# Fitting a nanobody to a rhodanese-like domain

How does a binder hold a surface where acidic, polar and oily groups lie side by side? Covering a polar group strips away its water, so it needs a new partner, while nonpolar side chains need a close fit. Our nanobody faces this problem on the helices and loops of a rhodanese-like domain-containing protein from Periweissella beninensis.

Target sequence: MNMQKKYPSARKNINNNLTPQAIAQSIVSKNSPYFLIDIRKIPDEQHVKYIKSAHSIPRSELRALLPQFDKQKIYIICDWCAGSLASRKAIVTLLDAGLDAHELPGGVDVWYQMNLPTDS

Starting nanobody: QVQLVESGGGLVQPRGSLRLSCAASGFTSEPDFMSWYRQAPGKEREMVSTINVDTGTTNYSDSVKGRFTISRDNAKNTVYLHMNSLKPEDTAVYYCNANSFGKNPWGQGTQVTVSS

This is the structural model for those sequences.
């Protein structure tokens, strides 16, 4: 198999067929192409698990930080579940800024169900 | 484990200057961004300035552009906010934040009071 066929397909699959398991495998490296943003608003008194290596940035704070985001990263928006209005708004905010943004498939809930890496 | 300690606040006259410091410890690797926020009584916390640790790129809110300068020590996770031409509306508790993996705790902050 030649390099052209393998690498273009892999990159296309990352953009179109992102899975929690593929993301989890990649984020253990500092060289990961993914930048995970956890947009959940967690009340101070509530203890929750966090996706390992995710950056906790509530949606209301994203716009102020956009100039600091590296355009070469693939941004993964994490909310409690997939399909939330907050996730869609966050993704649009990043897309409008020219960033490559996607939703974490299944949200944080599926990540936990799959027993993927977390921090408490 | 991660700790952020702000210092350098105080009482200052209008048009005066202050330098705030933020010492960060407990990181296993450098954070991606370091930032200053402030919260005045009865107002929501707002971003003041950010610096990208890798590129050095800075950003400022419109209310402080041209008056404040963020900088950091290359060898240490320490960030500074040089505040010039201070106004009474700059009165607030100033917090630093380091955007790294996982929890991002807030410290106690440092009070800046610009007298009228």
């Amino acid at each position: 198999m030649n390099m052209q066929k393998k690498y273009p397909s892999a990159r296309k699959n990352i953009n179109n067929n992102l899975t929690p398991q593929a993301i989890a495998q990649s984020i253990v490296s500092k060289n990961s192409p993914y930048f995970l943003i956890d947009i959940r608003k967690i009340p101070d008194e509530q203890h929750v698990k966090y996706i390992k290596s995710a950056h906790s940035i509530p949606r209301s704070e994203l716009r102020a930080l956009l100039p600091q985001f590296d355009k070469q990263k693939i941004y993964i928006i994490c909310d409690w579940c997939a399909g939330s209005l907050a996730s869609r708004k966050a993704i649009v905010t990043l897309l409008d800024a020219g960033l490559d943004a996607h939703e974490l498939p299944g949200g944080v809930d599926v990540w936990y169900q799959m027993n993927l890496p977390t921090d408490s | 484990q991660v700790q952020l300690v702000e210092s350098g606040g105080g009482l200052v006259q209008p048009r005066g200057s202050l330098r705030l410091s933020c010492a960060a410890s407990g990181f296993t690797s450098e954070p991606d961004f370091m930032s200053w926020y402030r919260q005045a009584p009865g107002k929501e916390r707002e971003m003041v300035s950010t610096i990208n640790v890798d590129t050095g790129t800075t950003n400022y809110s419109d209310s402080v552009k041209g008056r404040f300068t963020i900088s950091r020590d290359n060898a240490k996770n320490t960030v500074y906010l040089h505040m010039n031409s201070l106004k009474p509306e700059d009165t607030a508790v100033y917090y630093c934040n380091a955007n790294s993996f996982g929890k991002n705790p807030w410290g106690q902050g440092t009070q800046v009071t610009v007298s009228s």

Every structure and outcome here comes from computation, and no affinity has been measured. Numbering runs sequentially along each chain, without an antibody scheme. Mutations are always in the binder, and each variant is compared with the working design, the best so far.

## The three binding loops

Q: Binder D32 hydrogen-bonds to target H55, and F33 rests on target Q68 and F69. T57 bonds through its backbone to target Q68, which T58 grazes. Can the D32N, F33L, T57P, T58V variant out-bind the working design in prediction?

A: No, it falls short, with no reliable pose. Losing an aromatic ring or constraining the backbone with proline could each be responsible.

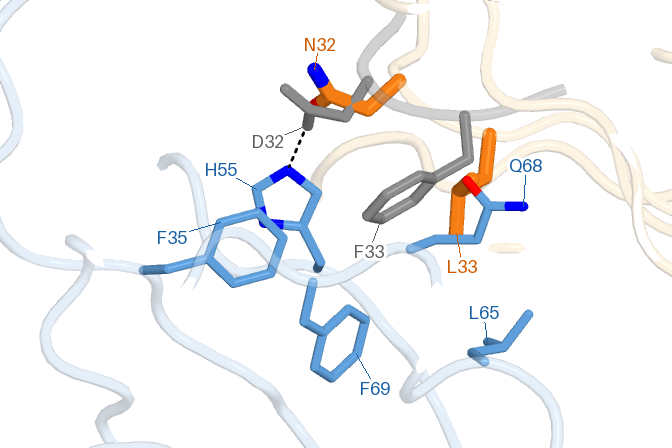
F33L and D32N near target H55, Q68 and F69, with old side chains gray, new ones orange and target residues blue. The close-ups each come from a single predicted structure, whose polar contacts are dashed; only those that persist from model to model count as bonds in the text.

Q: Say we engineer S29Y and N99S. S29 has no lasting contact, while N99 lies against target H55. Is the prediction a gain, a loss or no real change?

A: A loss, and the binding geometry becomes uncertain. Serine may be too short to fill the space at 99, though the tyrosine could also matter.

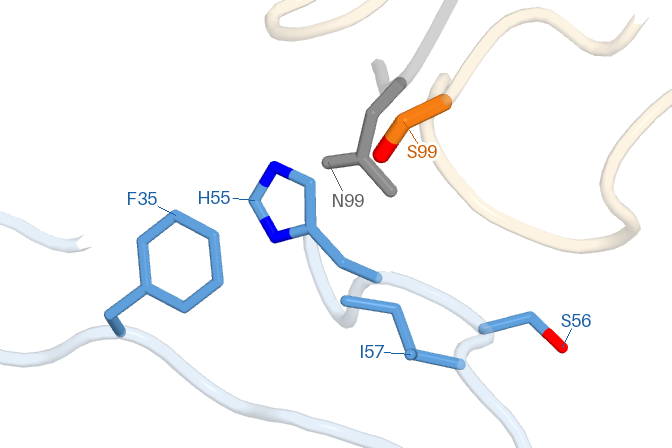
N99S beside target F35, H55, S56 and I57.

Q: Suppose S35D, T57I, T58Y and N99F are present. S35 brushes target L65, T57 and T58 meet target Q68, and N99 meets target H55. Is this predicted to be a poorer binder?

A: Yes, a poorer one, without a trustworthy pose. A charge beside leucine could be costly, as could three bulkier side chains.

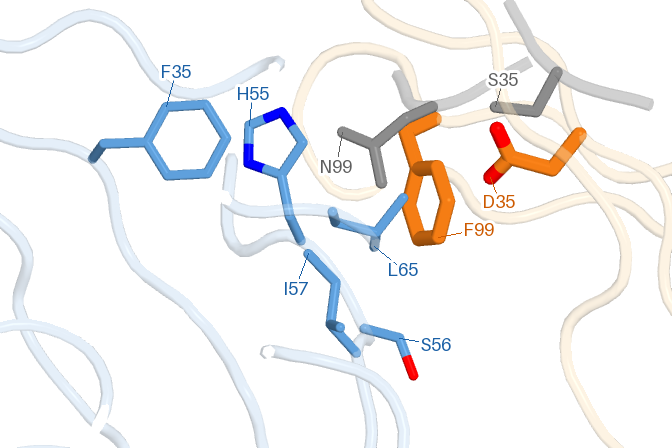
N99F and S35D near target H55, I57 and L65.

Q: S29 and E30 make no steady contact, F33 covers target Q68 and F69, and N52 hydrogen-bonds with target Q68. Are S29G, E30D, F33W and N52Y expected to help or hurt?

A: Hurt. No convincing complex emerges, perhaps because two enlarged side chains crowd the same glutamine.

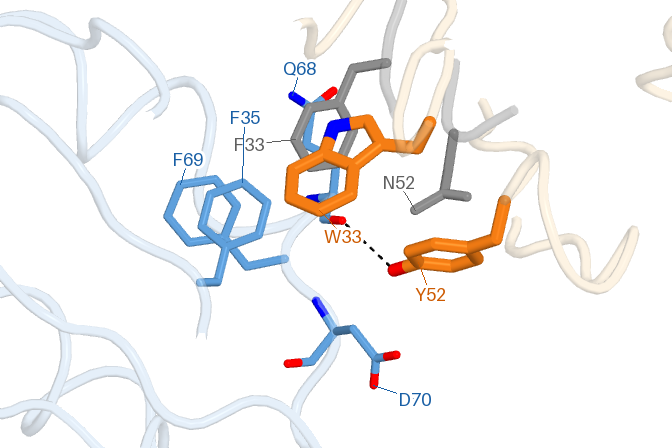
F33W and N52Y around target Q68 and F69.

Q: N59 sits against target P67, and N104 just reaches target S56. Can the N59F, N104T variant bind more tightly in the model?

A: No, it falls short. Aromatic rings often stack well on proline, but with no dependable pose the contacts cannot explain this result.

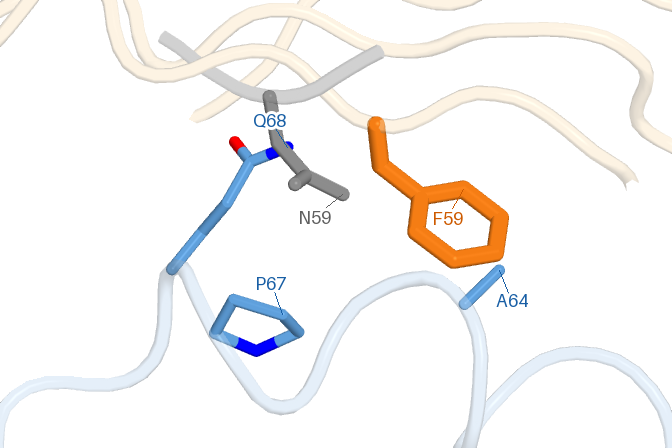
N59F near target A64, P67 and Q68.

## CDR2, CDR3 and the target's helical patch

Q: Say we introduce T57K and N104R, where T57 has its backbone bond to target Q68 and N104 skims target S56. Does predicted binding rise, fall or stay level?

A: It rises greatly, and this becomes the working design. K57 keeps that backbone bond, lies on target P67 and hydrogen-bonds to its backbone. R104 lies along target S56 and P58 and forms a salt bridge with target E61. Binder N59, G102 and K103 gain hydrogen bonds too. Both long, basic side chains probably reach partners the short ones miss, but we cannot divide the credit.

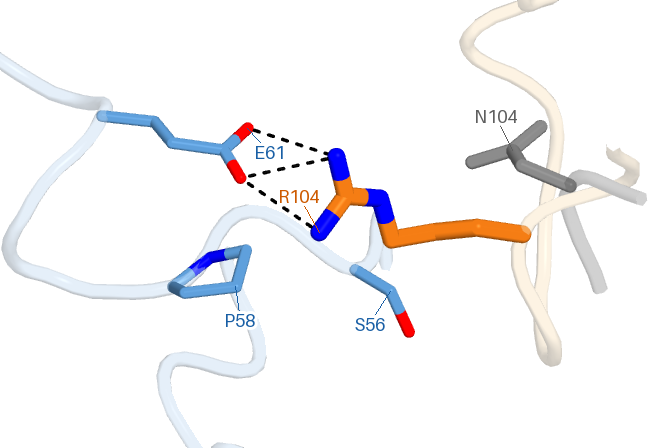
N104R with target S56, P58 and E61.

Q: N52 now only grazes target Q68. G102 bonds to target A54 and S56, K103 contacts target D44 and Y50, and R104 pairs with target E61. Suppose we add N52I, G102R, K103N and R104N. Does modelled binding weaken?

A: Yes, greatly, and no pose is credible. Asparagine cannot form the salt bridge, and arginine at 102 may disturb the loop's close approach.

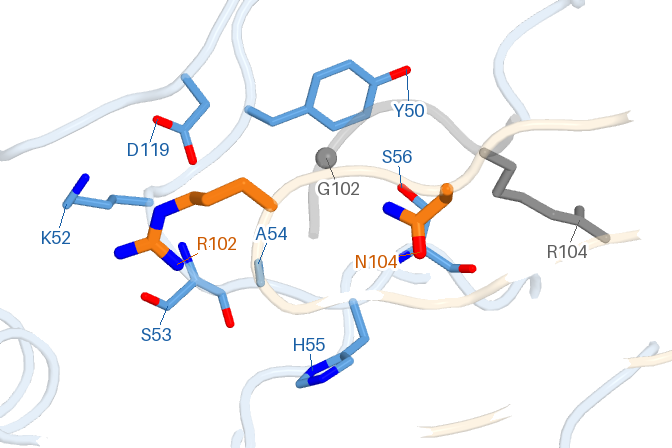
G102R and R104N laid onto the earlier design's pose, near target Y50, A54 and S56.

Q: F33 covers target Q68 and F69, N99 and F101 share target H55, and G102 bonds to target A54 and S56. Should F33N, N99F, F101L and G102S help or hurt the predicted interaction?

A: They hurt badly, leaving no clear pose. Losing the ring at 33 is one plausible cause among four.

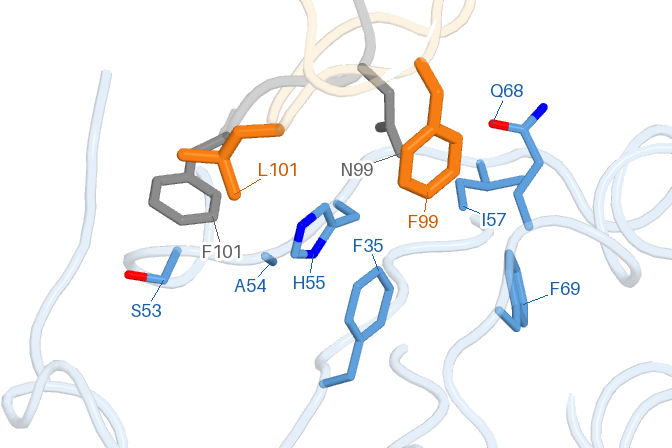
N99F and F101L near target S53, H55 and I57.

## Around target residues 53 to 56

Q: S100 lightly touches target residues 54 to 56, and G102 has backbone bonds to target A54 and S56. Can the S100R, G102A variant beat the working design's predicted binding?

A: No, it falls short. R100 makes only glancing contact, A102 trades the bonds for packing on target Y50, and binder F101 leaves target H55. The loop probably sits less well, though either mutation could be the cause.

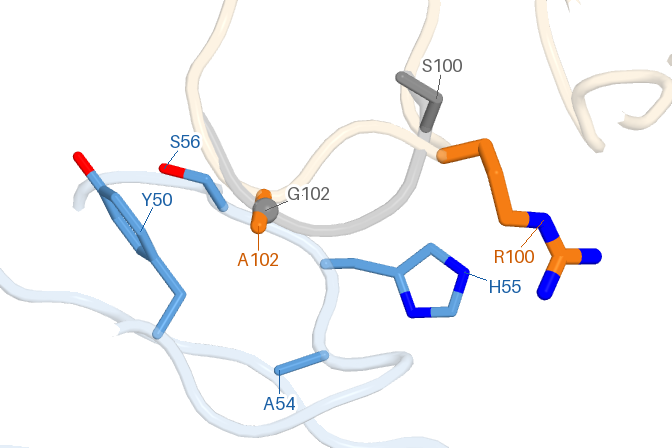
G102A and S100R near target Y50, A54, H55 and S56.

Q: Say we make D32E and T58V, changing the hydrogen-bond partner of target H55 and a residue that brushes target Q68. What happens to predicted binding?

A: It drops. E32 rests on target F35 instead of bonding to H55, while V58 stays peripheral. Binder R104 gains a bond, but K57 and G102 each lose a contact. Glutamate may simply be too long to meet the histidine.

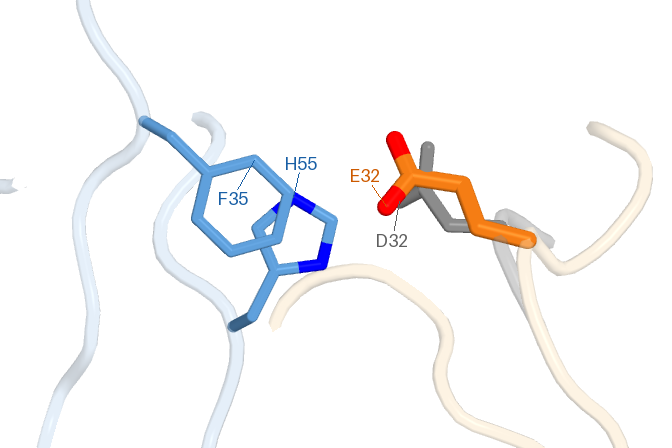
D32E beside target F35 and H55.

Q: Suppose N52H, N99D, S100M and F101W are present. N52 grazes target Q68, S100 grazes target residues 54 to 56, N99 meets target H55, and F101 covers target S53 and H55. Is weaker binding expected?

A: Yes, it is weaker. H52 settles on target Q68, and D99 and M100 touch what their predecessors did. W101 keeps only target S53, while binder R104 exchanges packing on target P58 for a bond to target S56. The larger ring may shift CDR3.

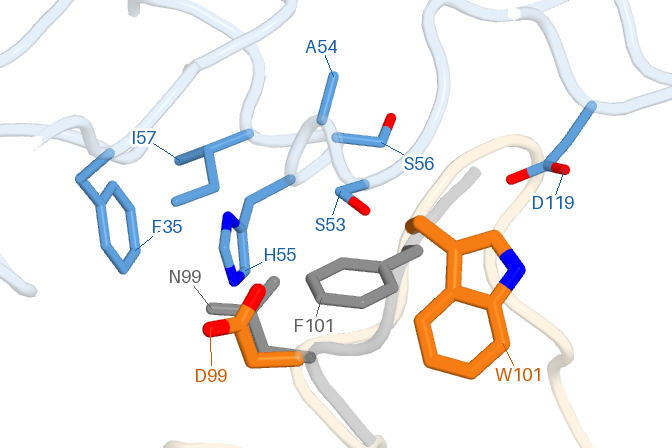
F101W and N99D near target S53, H55 and S56.

Q: T50 lies on target L65 and hydrogen-bonds to target Q68, which N52 and T58 skim. F101 covers target S53 and H55. Do T50D, N52I, T58L and F101L help or hurt in the model?

A: They hurt severely, and the pose becomes unreliable. One suspect is D50, which puts a charge where threonine suits both a leucine and an amide.

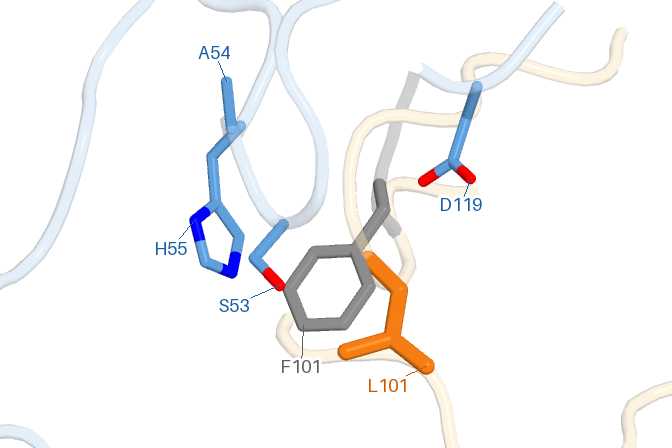
F101L near target S53, A54 and H55.

Q: F33 packs against target Q68 and F69, while S100 hardly touches the target. Can the F33A, S100R variant improve predicted binding?

A: No, it falls far short, with no settled pose. S100R also appears in a milder loss, so the gap left by removing the ring is a reasonable suspect.

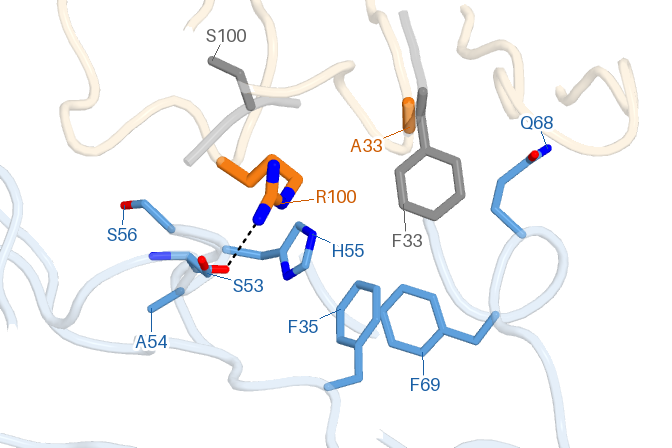
S100R and F33A with target H55, S56, Q68 and F69.

Q: Say we try E30P and G102R. E30 has no regular partner, and G102 has its bonds to target A54 and S56. Gain, loss or no real change in computed binding?

A: A large loss. P30 also lacks a partner, and R102 lies on target Y50 without glycine's bonds. Binder F101 gains a backbone bond, but K57, N59 and N99 lose contacts. Arginine may displace the binder, or proline may distort CDR1.

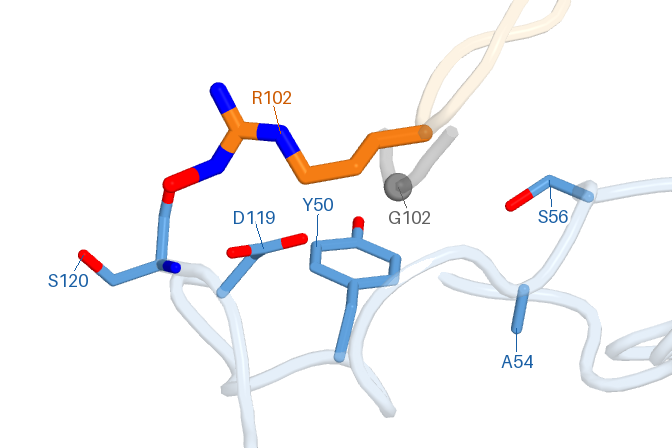
G102R near target Y50, A54 and S56.

## CDR3 and its neighbours

Q: Suppose we add I51L, D54E, N99H and F101G. Binder I51 brushes target Q68, and D54 has no steady partner. N99 meets target H55, and F101 covers target S53 and H55. Is the predicted binder poorer?

A: No, it is better, and becomes the working design. H99 nestles against target I57, E61 and L65 and hydrogen-bonds to E61. G101 bonds backbone to backbone with target S56, while L51 and E54 remain marginal. Binder N52 and K57 engage target Q68 more closely, though Y37, K57 and N59 each lose a contact. Histidine's polar ring plausibly suits this mixed patch and glycine lets the loop approach, but neither is tested alone.

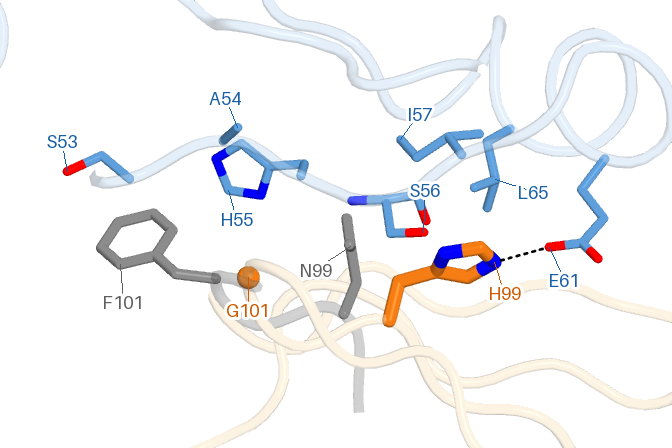
N99H and F101G with target H55, S56, I57, E61 and L65.

Q: D32 bonds to target H55, S35 grazes target L65, and T58 grazes target Q68. R104 contacts target D44, S56 and P58 and pairs with E61. Will D32A, S35V, T58Y and R104K help or hurt predicted binding?

A: Hurt, by a lot. K104 holds no steady contact despite keeping the charge. A32 packs on target F35 and H55 without the bond, and V35 and Y58 barely engage. Binder Y37 and M47 pick up target E61, but H99 and W106 stop packing on it, and G101 loses its bond. Arginine's broad, flat tip may matter, though the other mutations cloud that inference.

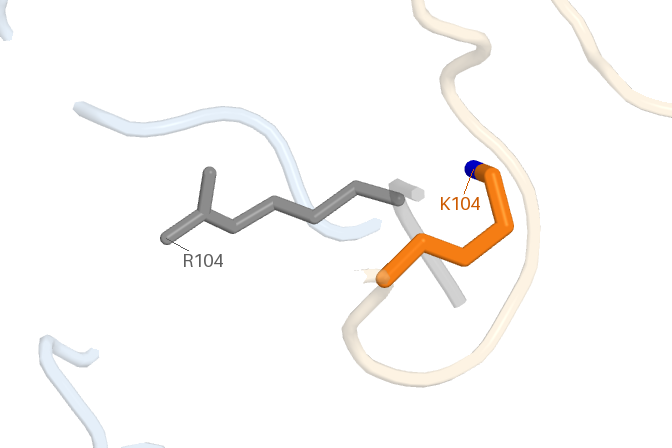
R104K, with the old binder laid onto the new pose.

Q: S35 brushes target L65, and G102 bonds through its backbone to target H47 and A54. Can the S35G, G102A variant out-bind the working design in prediction?

A: No, it ties, and we keep the working design. G35 loses touch, and A102 swaps the bonds for packing on target Y50. Small gains and losses elsewhere appear to balance, so alanine at 102 seems tolerable in this setting.

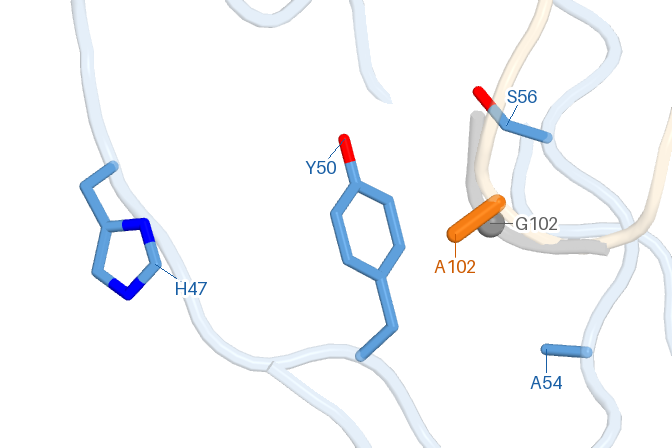
G102A near target H47, Y50, A54 and S56.

Q: Say we engineer G101F and G102R, replacing glycines that bond to target S56, H47 and A54. Which way does modelled binding move?

A: Down. F101 scarcely touches target S56, while R102 packs on target Y50 and S56 and forms a salt bridge with target D119. Other contacts appear, but both glycines' bonds go, binder N52 releases target Q68, and H99 leaves target I57. The new ion pair apparently cannot pay for the poorer fit.

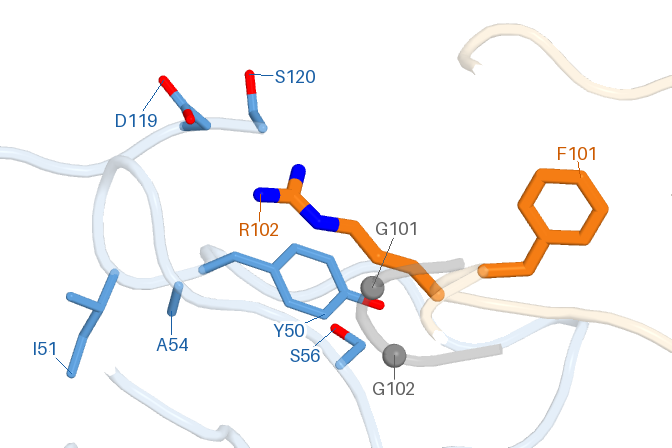
G102R and G101F near target Y50, S56 and D119, with the old binder laid onto the new pose.

## What this target wants

The best design carries T57K and N104R together with I51L, D54E, N99H and F101G. It is predicted to bind far better than the start, with moderate confidence in the modelled interface.

Final nanobody: QVQLVESGGGLVQPRGSLRLSCAASGFTSEPDFMSWYRQAPGKEREMVSTLNVETGKTNYSDSVKGRFTISRDNAKNTVYLHMNSLKPEDTAVYYCNAHSGGKRPWGQGTQVTVSS

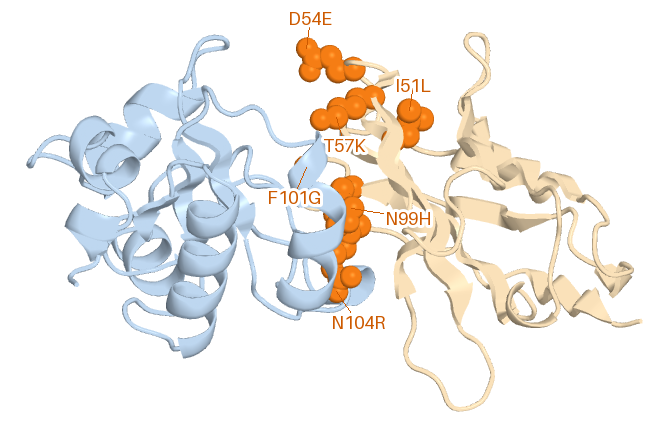
The final complex, with the target pale blue, the binder pale orange and side chains that differ from the start as orange spheres.

The predictions favor a CDR3 that meets target E61 with histidine at 99 and arginine at 104. Between them, glycines at 101 and 102 bring the backbone close enough to bond with target H47, A54 and S56.

On the target's 64 to 69 stretch, they favor phenylalanine at 33 for packing, small polar T50 and N52 for hydrogen bonds to Q68, and a long lysine at 57 reaching the backbone of P67. Binder M47 and N59 pack on target A64 and P67, and a short aspartate at 32 suits target H55.

They disfavor variants that replace F33 or R104, put arginine at 100 or 102, or bring a charge beside target L65. Because mutations always come in groups here, each of these preferences is an inference about its position.